The starting design is an 89-residue minibinder directed at a DUF6036 domain-containing protein from Bacillota.

Target sequence: MNLKQFKTKIQKIINSDRDDLFKKIGIIAVITKVLEELNVKPVIVGGQAVEFYTVGGYTTMDIDLVCAASVSAIDELLKPLGFKKNHKYWELPGTGIVVETPSSYLEGSWEKVAEVEIDNGLIAYIIGIEDIIIDRLNRYKYWQVHSDQEWIIGMLAMNHDDIDWDYLFEEAKKARVLKELDRFKKEANY

Starting design: FDLRRVSMEQLERLVALLRRLKAEADAILDRNAARGRLSPEESAELDRELEALVREFSKAPGVGMTPEEFFRFNRGFVGWFRRRFSQRQ

The two are predicted to dock like this:
């Protein structure tokens, strides 16, 4: 499939009647397939991961990808897909969707990364539930983004049965956010 | 059930159900917001109404969870909105 065919697939996703959550994940799965040429595996992090694990309770049009490729290399592949670069991010015109590559290294475990298959051979990768909780706890405590409390509690409440608690507690201990995690876990248990 | 390994079809069904569940939970919460600050008895009544809603929605088949897993998932989802309601009191 060439870049024009991938662009057409993105347009079909945009124009589908799917829930917006799945449109965004589908678009990222196409991007991921295109970026395989660079030998990278982009991983959805940040607010879009929060949206995924709260099953649309949190919403965002901003998509942060951890991607171990240069901005110029990514731009060469995203432009033919219909993306327009604007400073540090790529916009998909008419959609409100914004893609950013804030980091080249996954802060978390590749073993915890979620895989969402859209079509045969199209996969989106999402940071593990435990690792996005740690990320938001760090933001809450060290960057004083106190609005993150609500989203951390939401993720804990909805994903309780899927969380590897031994891993999460160990990572929270390493990050010195165990006290905050303990408090939010109690608050998530209604 | 493993959210990391579900089919797209199962996940789409789950999201559609949760959007309907959210809409009904919001209607209940909005009616109670109109009452102003809730008494302990009114708060308990709200909680019973939300639990009944969760139990009704958890009867839905076809999402790939056991009934117990599905109930806990829906309870966590609705409970999150219930918590946010209490914070606004």
């Amino acid at each position: 499939m060439n870049l024009k065919q991938f662009k057409t697939k993105i347009q079909k996703i945009i124009n589908s009647d799917r829930d917006d959550l799945f449109k965004k994940i589908g678009i990222i799965a196409v991007i991921t397939k295109v970026l395989e040429e660079l030998n990278v595996k982009p991983v959805i992090v940040g607010g879009q991961a929060v949206e995924f694990y709260t099953v649309g309770g949190y919403t965002t049009m901003d998509i942060d990808l951890v991607c171990a490729a240069s901005v110029s290399a990514i731009d060469e592949l995203l432009k033919p897909l219909g993306f327009k670069k604007n400073h540090k991010y790529w916009e998909l015109p008419g959609t409100g969707i914004v893609v950013e590559t804030p980091s080249s290294y996954l802060e978390g475990s590749w073993e915890k990364v979620a895989e969402v298959e859209i079509d045969n051979g199209l996969i989106a990768y999402i940071i593990g539930i435990e690792d996005i909780i740690i990320d938001r706890l760090n933001r809450y405590k060290y960057w004083q983004v106190h609005s993150d409390q609500e989203w951390i509690i939401g993720m804990l409440a909805m994903n309780h049965d899927d969380i590897d608690w031994d891993y999460l507690f160990e990572e929270a201990k390493k990050a010195r956010v165990l006290k905050e995690l303990d408090r939010f876990k109690k608050e998530a248990n209604y | 059930f493993d959210l990391r390994r579900v089919s797209m079809e199962q996940l789409e069904r789950l999201v559609a159900l949760l959007r309907r569940l959210k809409a009904e939970a919001d209607a209940i919460l909005d009616r109670n917001a109109a009452r102003g600050r809730l008494s302990p008895e009114e708060s308990a009544e709200l909680d019973r109404e939300l639990e009944a809603l969760v139990r009704e929605f958890s009867k839905a088949p076809g999402v790939g969870m056991t009934p117990e897993e599905f109930f806990r998932f829906n309870r966590g989802f609705v409970g999150w909105f219930r918590r946010r309601f209490s914070q606004r009191q």

All structures here are predicted, and every binding outcome is inferred from them rather than measured.

The binder rests on the target through its N-terminal segment and two helices. Near the terminus, L3 lies against target F52 and Y53, while R4 pairs with target E130. Helix 1 covers target F22 and V55, flanked by salt bridges to target R18 and D19. Helix 3 sets F73, F77 and W80 around target M158. Target residues are labelled as such throughout, and all others belong to the binder. Each design is compared with its parent, the best design up to that point.

## Design 1: D2S and L18V

D2, in the N-terminal loop, grazes target D162, and L18 in helix 1 rests on target V55. With D2S and L18V together, the design ranks far better and becomes the parent. S2 and the L3 backbone hydrogen-bond to target D162, R5 pairs with target E115, and L14 joins V18 against target V55. Replacing an acid near another acid with a hydroxyl plausibly helps, but neither mutation is tested alone.

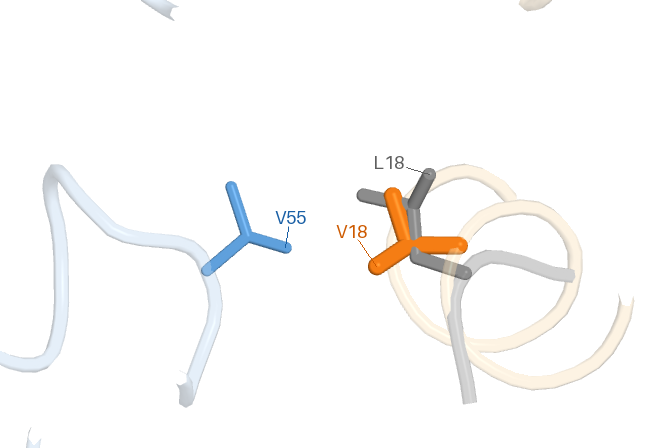
L18V beside target V55, with the old side chain in gray, the new one in orange and the target residue in blue. Each close-up shows one of several predicted models, with close polar atoms joined by dashes; some don't hold up in repeat predictions, and the text doesn't count them.

## Design 2: M8L and L14I

In helix 1, M8 nestles among target F22, I25 and I118, and L14 contacts target V55. M8L with L14I makes the modelled interaction weaker. L8 no longer reaches target I25, and I14 only brushes target V55. Both replacements remain hydrophobic, so side-chain shape probably matters at one or both sites.

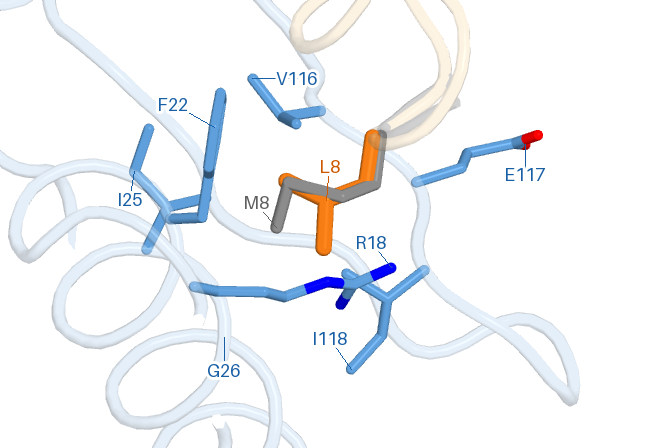
M8L among target F22, I25 and I118.

## Design 3: E12Q and E69L

E12Q neutralizes a helix 1 acid that pairs with target R18 and touches target F22; E69L removes a helix 3 acid near target D161. The pair ranks far worse. Q12 keeps both neighbours without the salt bridge, and R4 loses its hydrogen bonds to target K112 and E115. Any relief of charge repulsion at position 69 appears outweighed, though the cost cannot be assigned to either mutation.

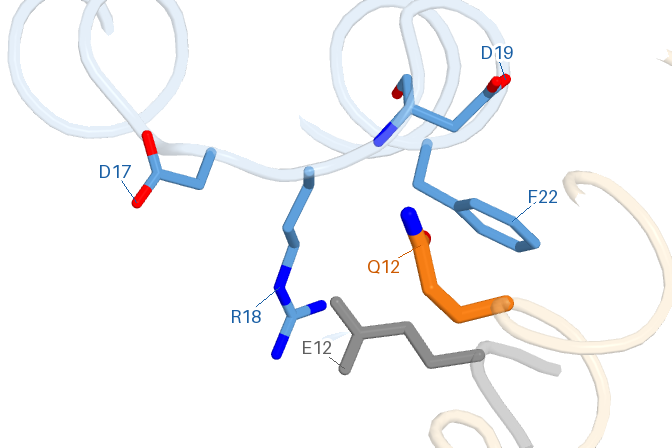
E12Q near target R18 and F22.

## Design 4: M8K

M8K puts a charge where methionine meets target F22, I25 and I118. The modelled interaction gets much weaker. K8 hydrogen-bonds to the backbone of target I118 but gives up the packing and the backbone bond to target E117. This nonpolar patch likely offers little compensation for drawing an ammonium group out of water.

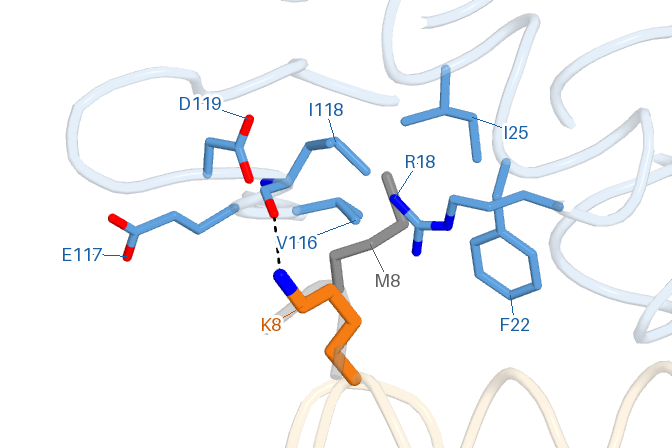
M8K with target F22, I25, E117 and I118.

## Design 5: V6L and E69L

V6 sits in a short strand, bonded backbone to backbone with target E115 and E117 and touching target V116; E69 lies near target D161. Combining V6L and E69L gives a far worse rank. The binder shifts, and neither leucine holds a lasting contact. Losing strand-favoring valine may disrupt the pairing, but E69L, shared with design 3, could also be responsible.

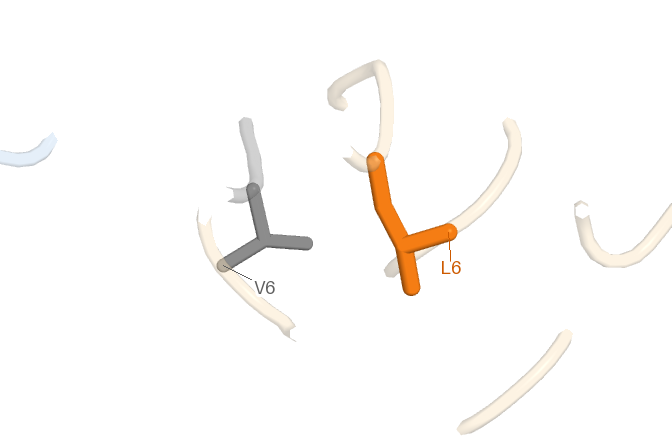
V6L with the old binder laid onto the new pose and no target residue close enough to show.

## Design 6: R75G

R75G removes a helix 3 side chain that only skims target Y190. The design ranks far worse. G75 is just as peripheral, while W80 loses contact with target T54 and G57. The contacts at position 75 do not explain the drop; flexible glycine may destabilize the helix that carries W80.

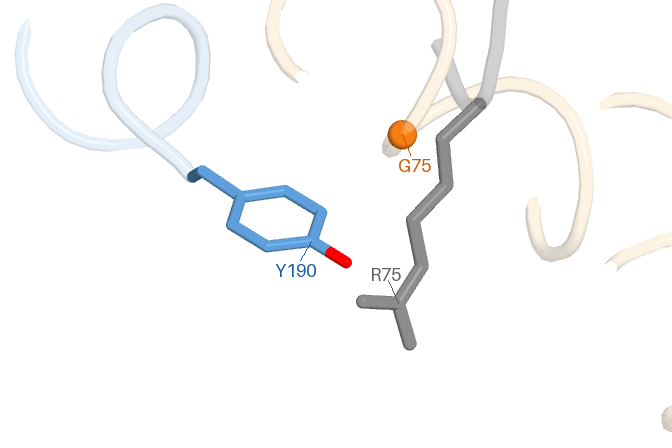
R75G near target Y190, with the old binder overlaid on the new pose.

## Design 7: R4Y

R4 forms a salt bridge with target E130 and hydrogen bonds to the target backbone at K112, E115 and D162. After R4Y, the modelled interaction is much weaker. Y4 settles against target Y53, A114 and D162, and V6 loses part of its strand pairing. Arginine's polar network probably holds this segment in register in a way that tyrosine cannot.

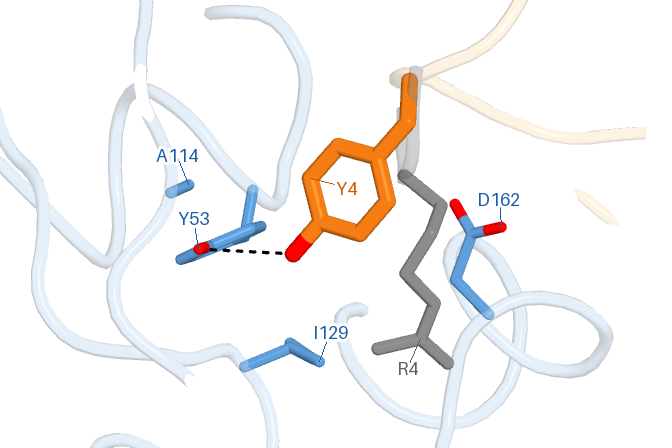
R4Y with target Y53, A114 and D162, the old binder overlaid on the new pose.

## Design 8: G76R

G76 in helix 3 makes only glancing contact with target A157 and Y190. G76R ranks better and is carried forward. R76 lies against target A157 and H160, hydrogen-bonds to that histidine and forms a salt bridge with target D161. These additions appear to outweigh contacts lost by F73 and W80, and replacing glycine may also steady the helix.

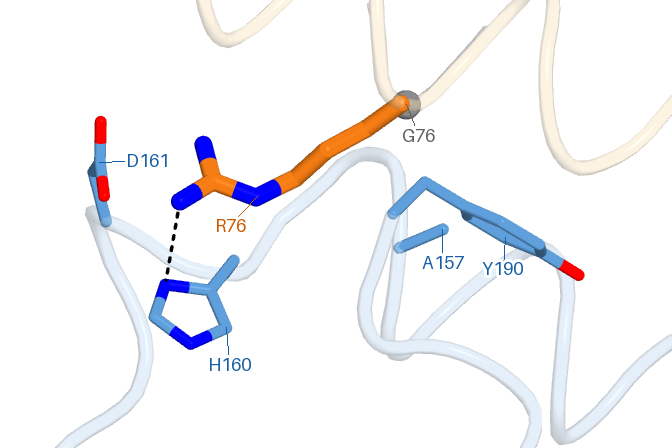
G76R beside target A157, H160 and D161.

## Design 9: R75M and R76G

R75M alters the residue skimming target Y190, and R76G removes the arginine engaging target A157, H160 and D161. The modelled interaction gets weaker. M75 stays peripheral, and G76 scarcely reaches the target. Undoing the gain of design 8 is a likely explanation, leaving the effect of R75M uncertain.

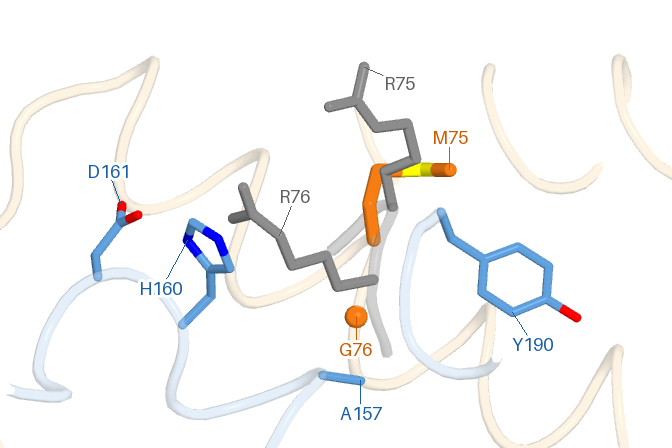
R76G and R75M near target A157, H160, D161 and Y190.

## Design 10: R76F

R76F substitutes an aromatic ring for the arginine bonded to target H160 and D161. This ranks far worse. In a shifted pose, F76 lies on target I153, G154 and M158, and R4 loses its bonds to target K112 and E115. The ring may favor a different patch at the expense of the N-terminal contacts.

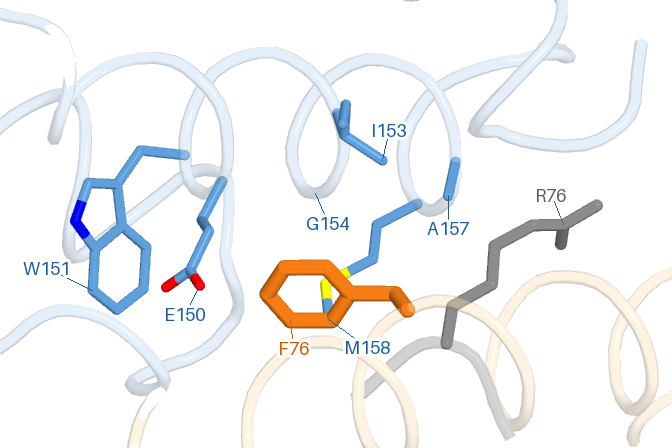
R76F with target I153, G154 and M158, the old binder overlaid on the new pose.

## Design 11: E12M

E12 pairs with target R18 and leans on target F22. E12M leaves the rank about the same, and the parent is retained. M12 contacts target L21 and F22, while E9 takes over the salt bridge. The charge at position 12 thus seems dispensable when a neighbour compensates, which adds to the suspicion on E69L in design 3.

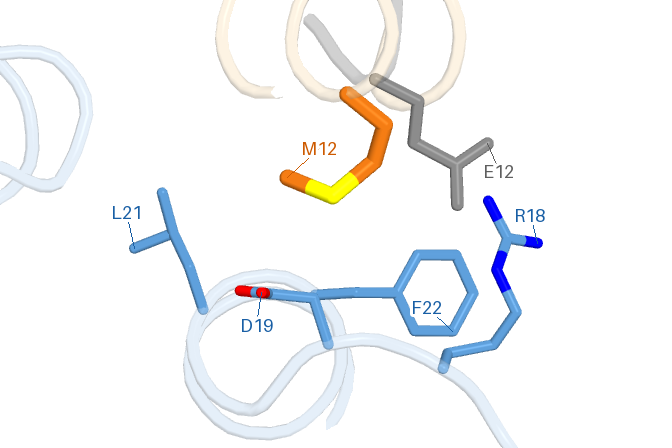
E12M beside target R18, L21 and F22.

## Design 12: F77P

F77P replaces a helix 3 ring resting on target M158. The modelled interaction becomes much weaker. P77 still touches that methionine, but F73 loses it, and R76 loses its salt bridge to target D161. Proline cannot donate a backbone hydrogen bond and probably distorts the helix.

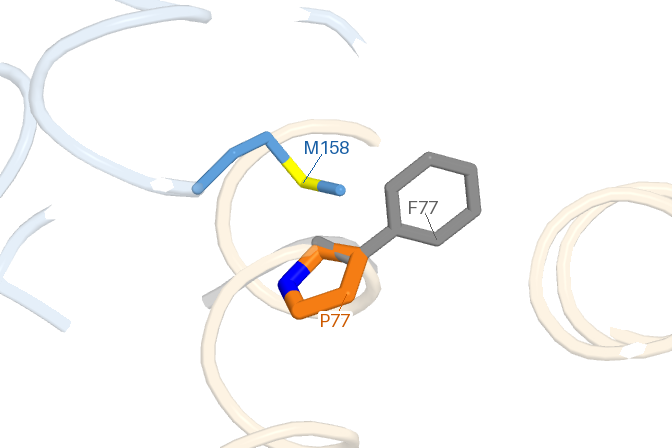
F77P next to target M158.

## Design 13: R4V and R72Y

R4 links to target E130 and the nearby target backbone, while R72 in helix 3 pairs with target D161. With R4V and R72Y, the design ranks far worse. The binder moves, placing V4 on target F52 and Y72 on target M158, and both salt bridges disappear. Strand pairing at V6 frays as in design 7, suggesting that the loss of R4 contributes.

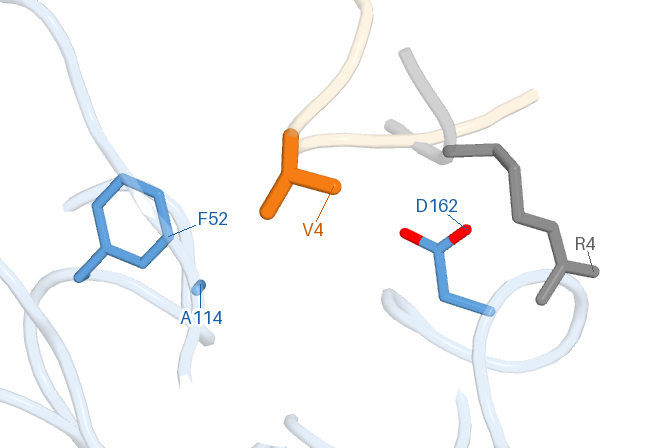
R4V with target F52, A114 and D162, the old binder overlaid on the new pose.

## Design 14: R5G and R76G

R5, in the strand, pairs with target E115, and R76 engages target A157, H160 and D161. Together, R5G and R76G make the modelled interaction much weaker. Neither glycine makes substantial contact, and L3 leaves target F52 and Y53 as the pose changes. The drop exceeds that of design 9, hinting that R5 contributes through its charge or by keeping the strand ordered.

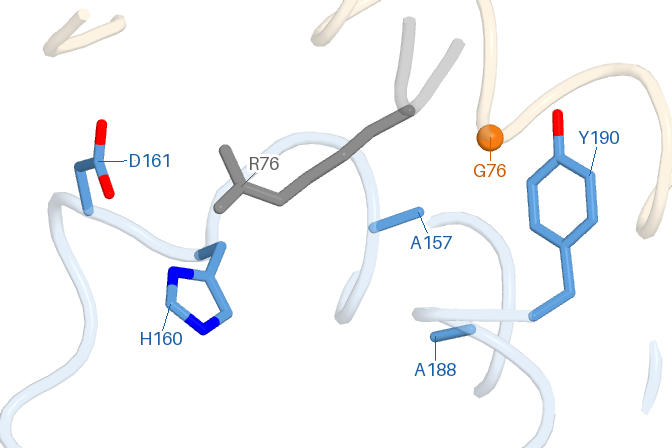
R76G near target A157, H160 and D161.

## Design 15: L14Y

L14Y enlarges a helix 1 side chain lying on target V55. The rank is essentially unchanged, so the parent stays. Y14 makes the same contact, suggesting room for a ring here but little to gain from it.

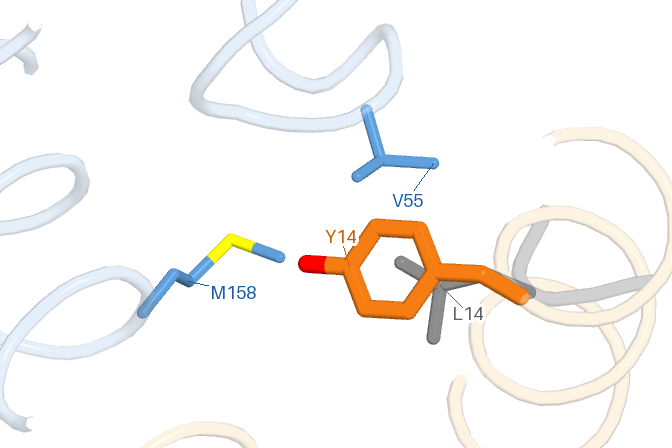
L14Y with target V55 and M158.

## Design 16: F73L

F73L shrinks a helix 3 side chain that contacts target M158. The modelled interaction holds about steady, and the mutation is not kept. L73 only grazes the methionine, while F77 picks up target V55. Neighbouring residues may cover this surface well enough to compensate.

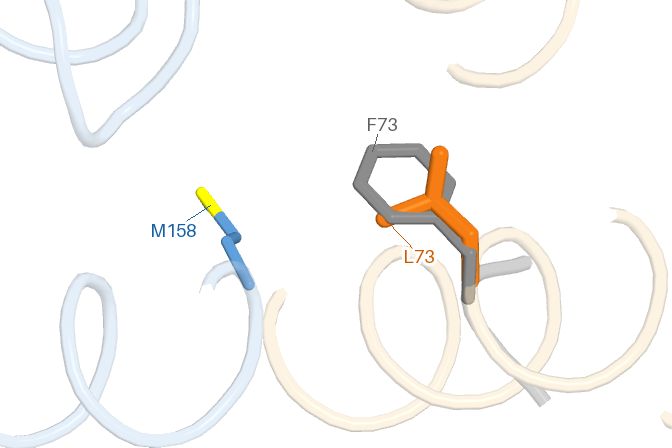
F73L next to target M158.

## Design 17: R19Y and R83Y

R19 in helix 1 pairs with target D19; R83 in helix 3 pairs with target E187 and touches target I153. R19Y with R83Y ranks about level with the parent, which is retained. Y19 makes only faint contacts, while Y83 keeps target I153 and hydrogen-bonds to target Q149. Either the two salt bridges matter little, or gains and losses cancel.

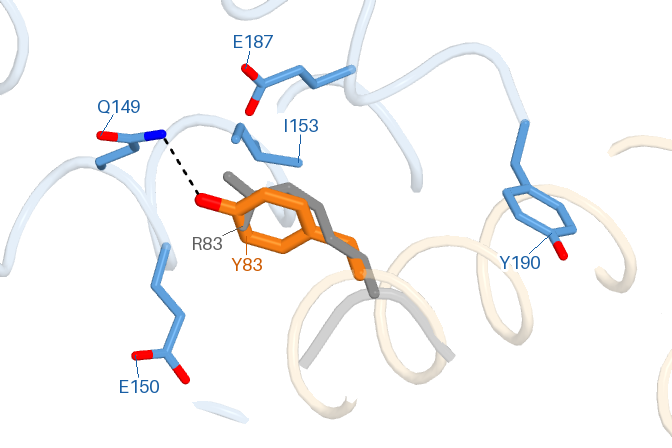
R83Y among target Q149, I153 and E187.

## Design 18: F77A and R83W

F77A trims the ring on target M158, and R83W replaces the arginine contacting target I153 and E187. The design ranks better and becomes the parent. A77 hardly reaches the methionine, but W83 spreads over target Q149, E150 and I153 and hydrogen-bonds to target E187. R84 also gains contact with target W151. The broad indole may improve packing while alanine preserves the helix, though their effects are not separated.

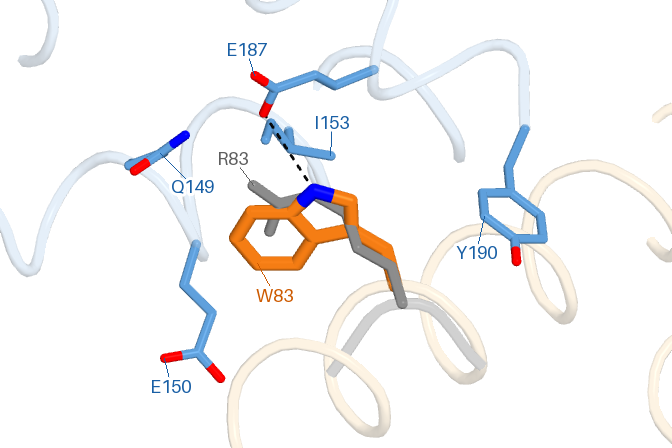
R83W among target Q149, E150, I153 and E187.

## Overall result

Design 18 is the best of the series. It carries D2S, L18V, G76R, F77A and R83W, ranks far better than the start and has a confidently predicted interface.

Final design: FSLRRVSMEQLERLVALVRRLKAEADAILDRNAARGRLSPEESAELDRELEALVREFSKAPGVGMTPEEFFRFNRRAVGWFRWRFSQRQ

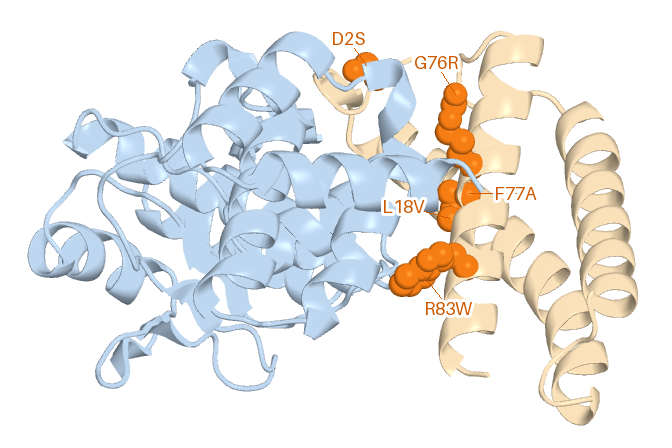
The final complex, with the target in pale blue, the binder in pale orange and side chains that differ from the start as orange spheres.

The predictions favor a binder whose N-terminal segment pairs with the target strand at E115 and E117. That arrangement goes with arginine at position 4 reaching target E130, followed by R5 and the strand-forming V6. Serine at position 2, facing target D162, is favored in combination with V18. On helix 1, flexible, nonpolar methionine at position 8 suits the patch at target F22, I25 and I118, while other hydrophobic side chains cover target V55.

On helix 3, the models prefer arginine at position 76 for target H160 and D161, and tryptophan at 83 together with alanine at 77. W80 packs broadly around target W151 and M158, although it is never varied. Positions 12, 14 and 73 tolerate methionine, tyrosine and leucine, respectively.

The predictions disfavor replacing R4, placing lysine at position 8 or phenylalanine at 76, and putting glycine or proline into this stretch of helix 3. E69L also warrants caution, since both designs containing it rank far worse.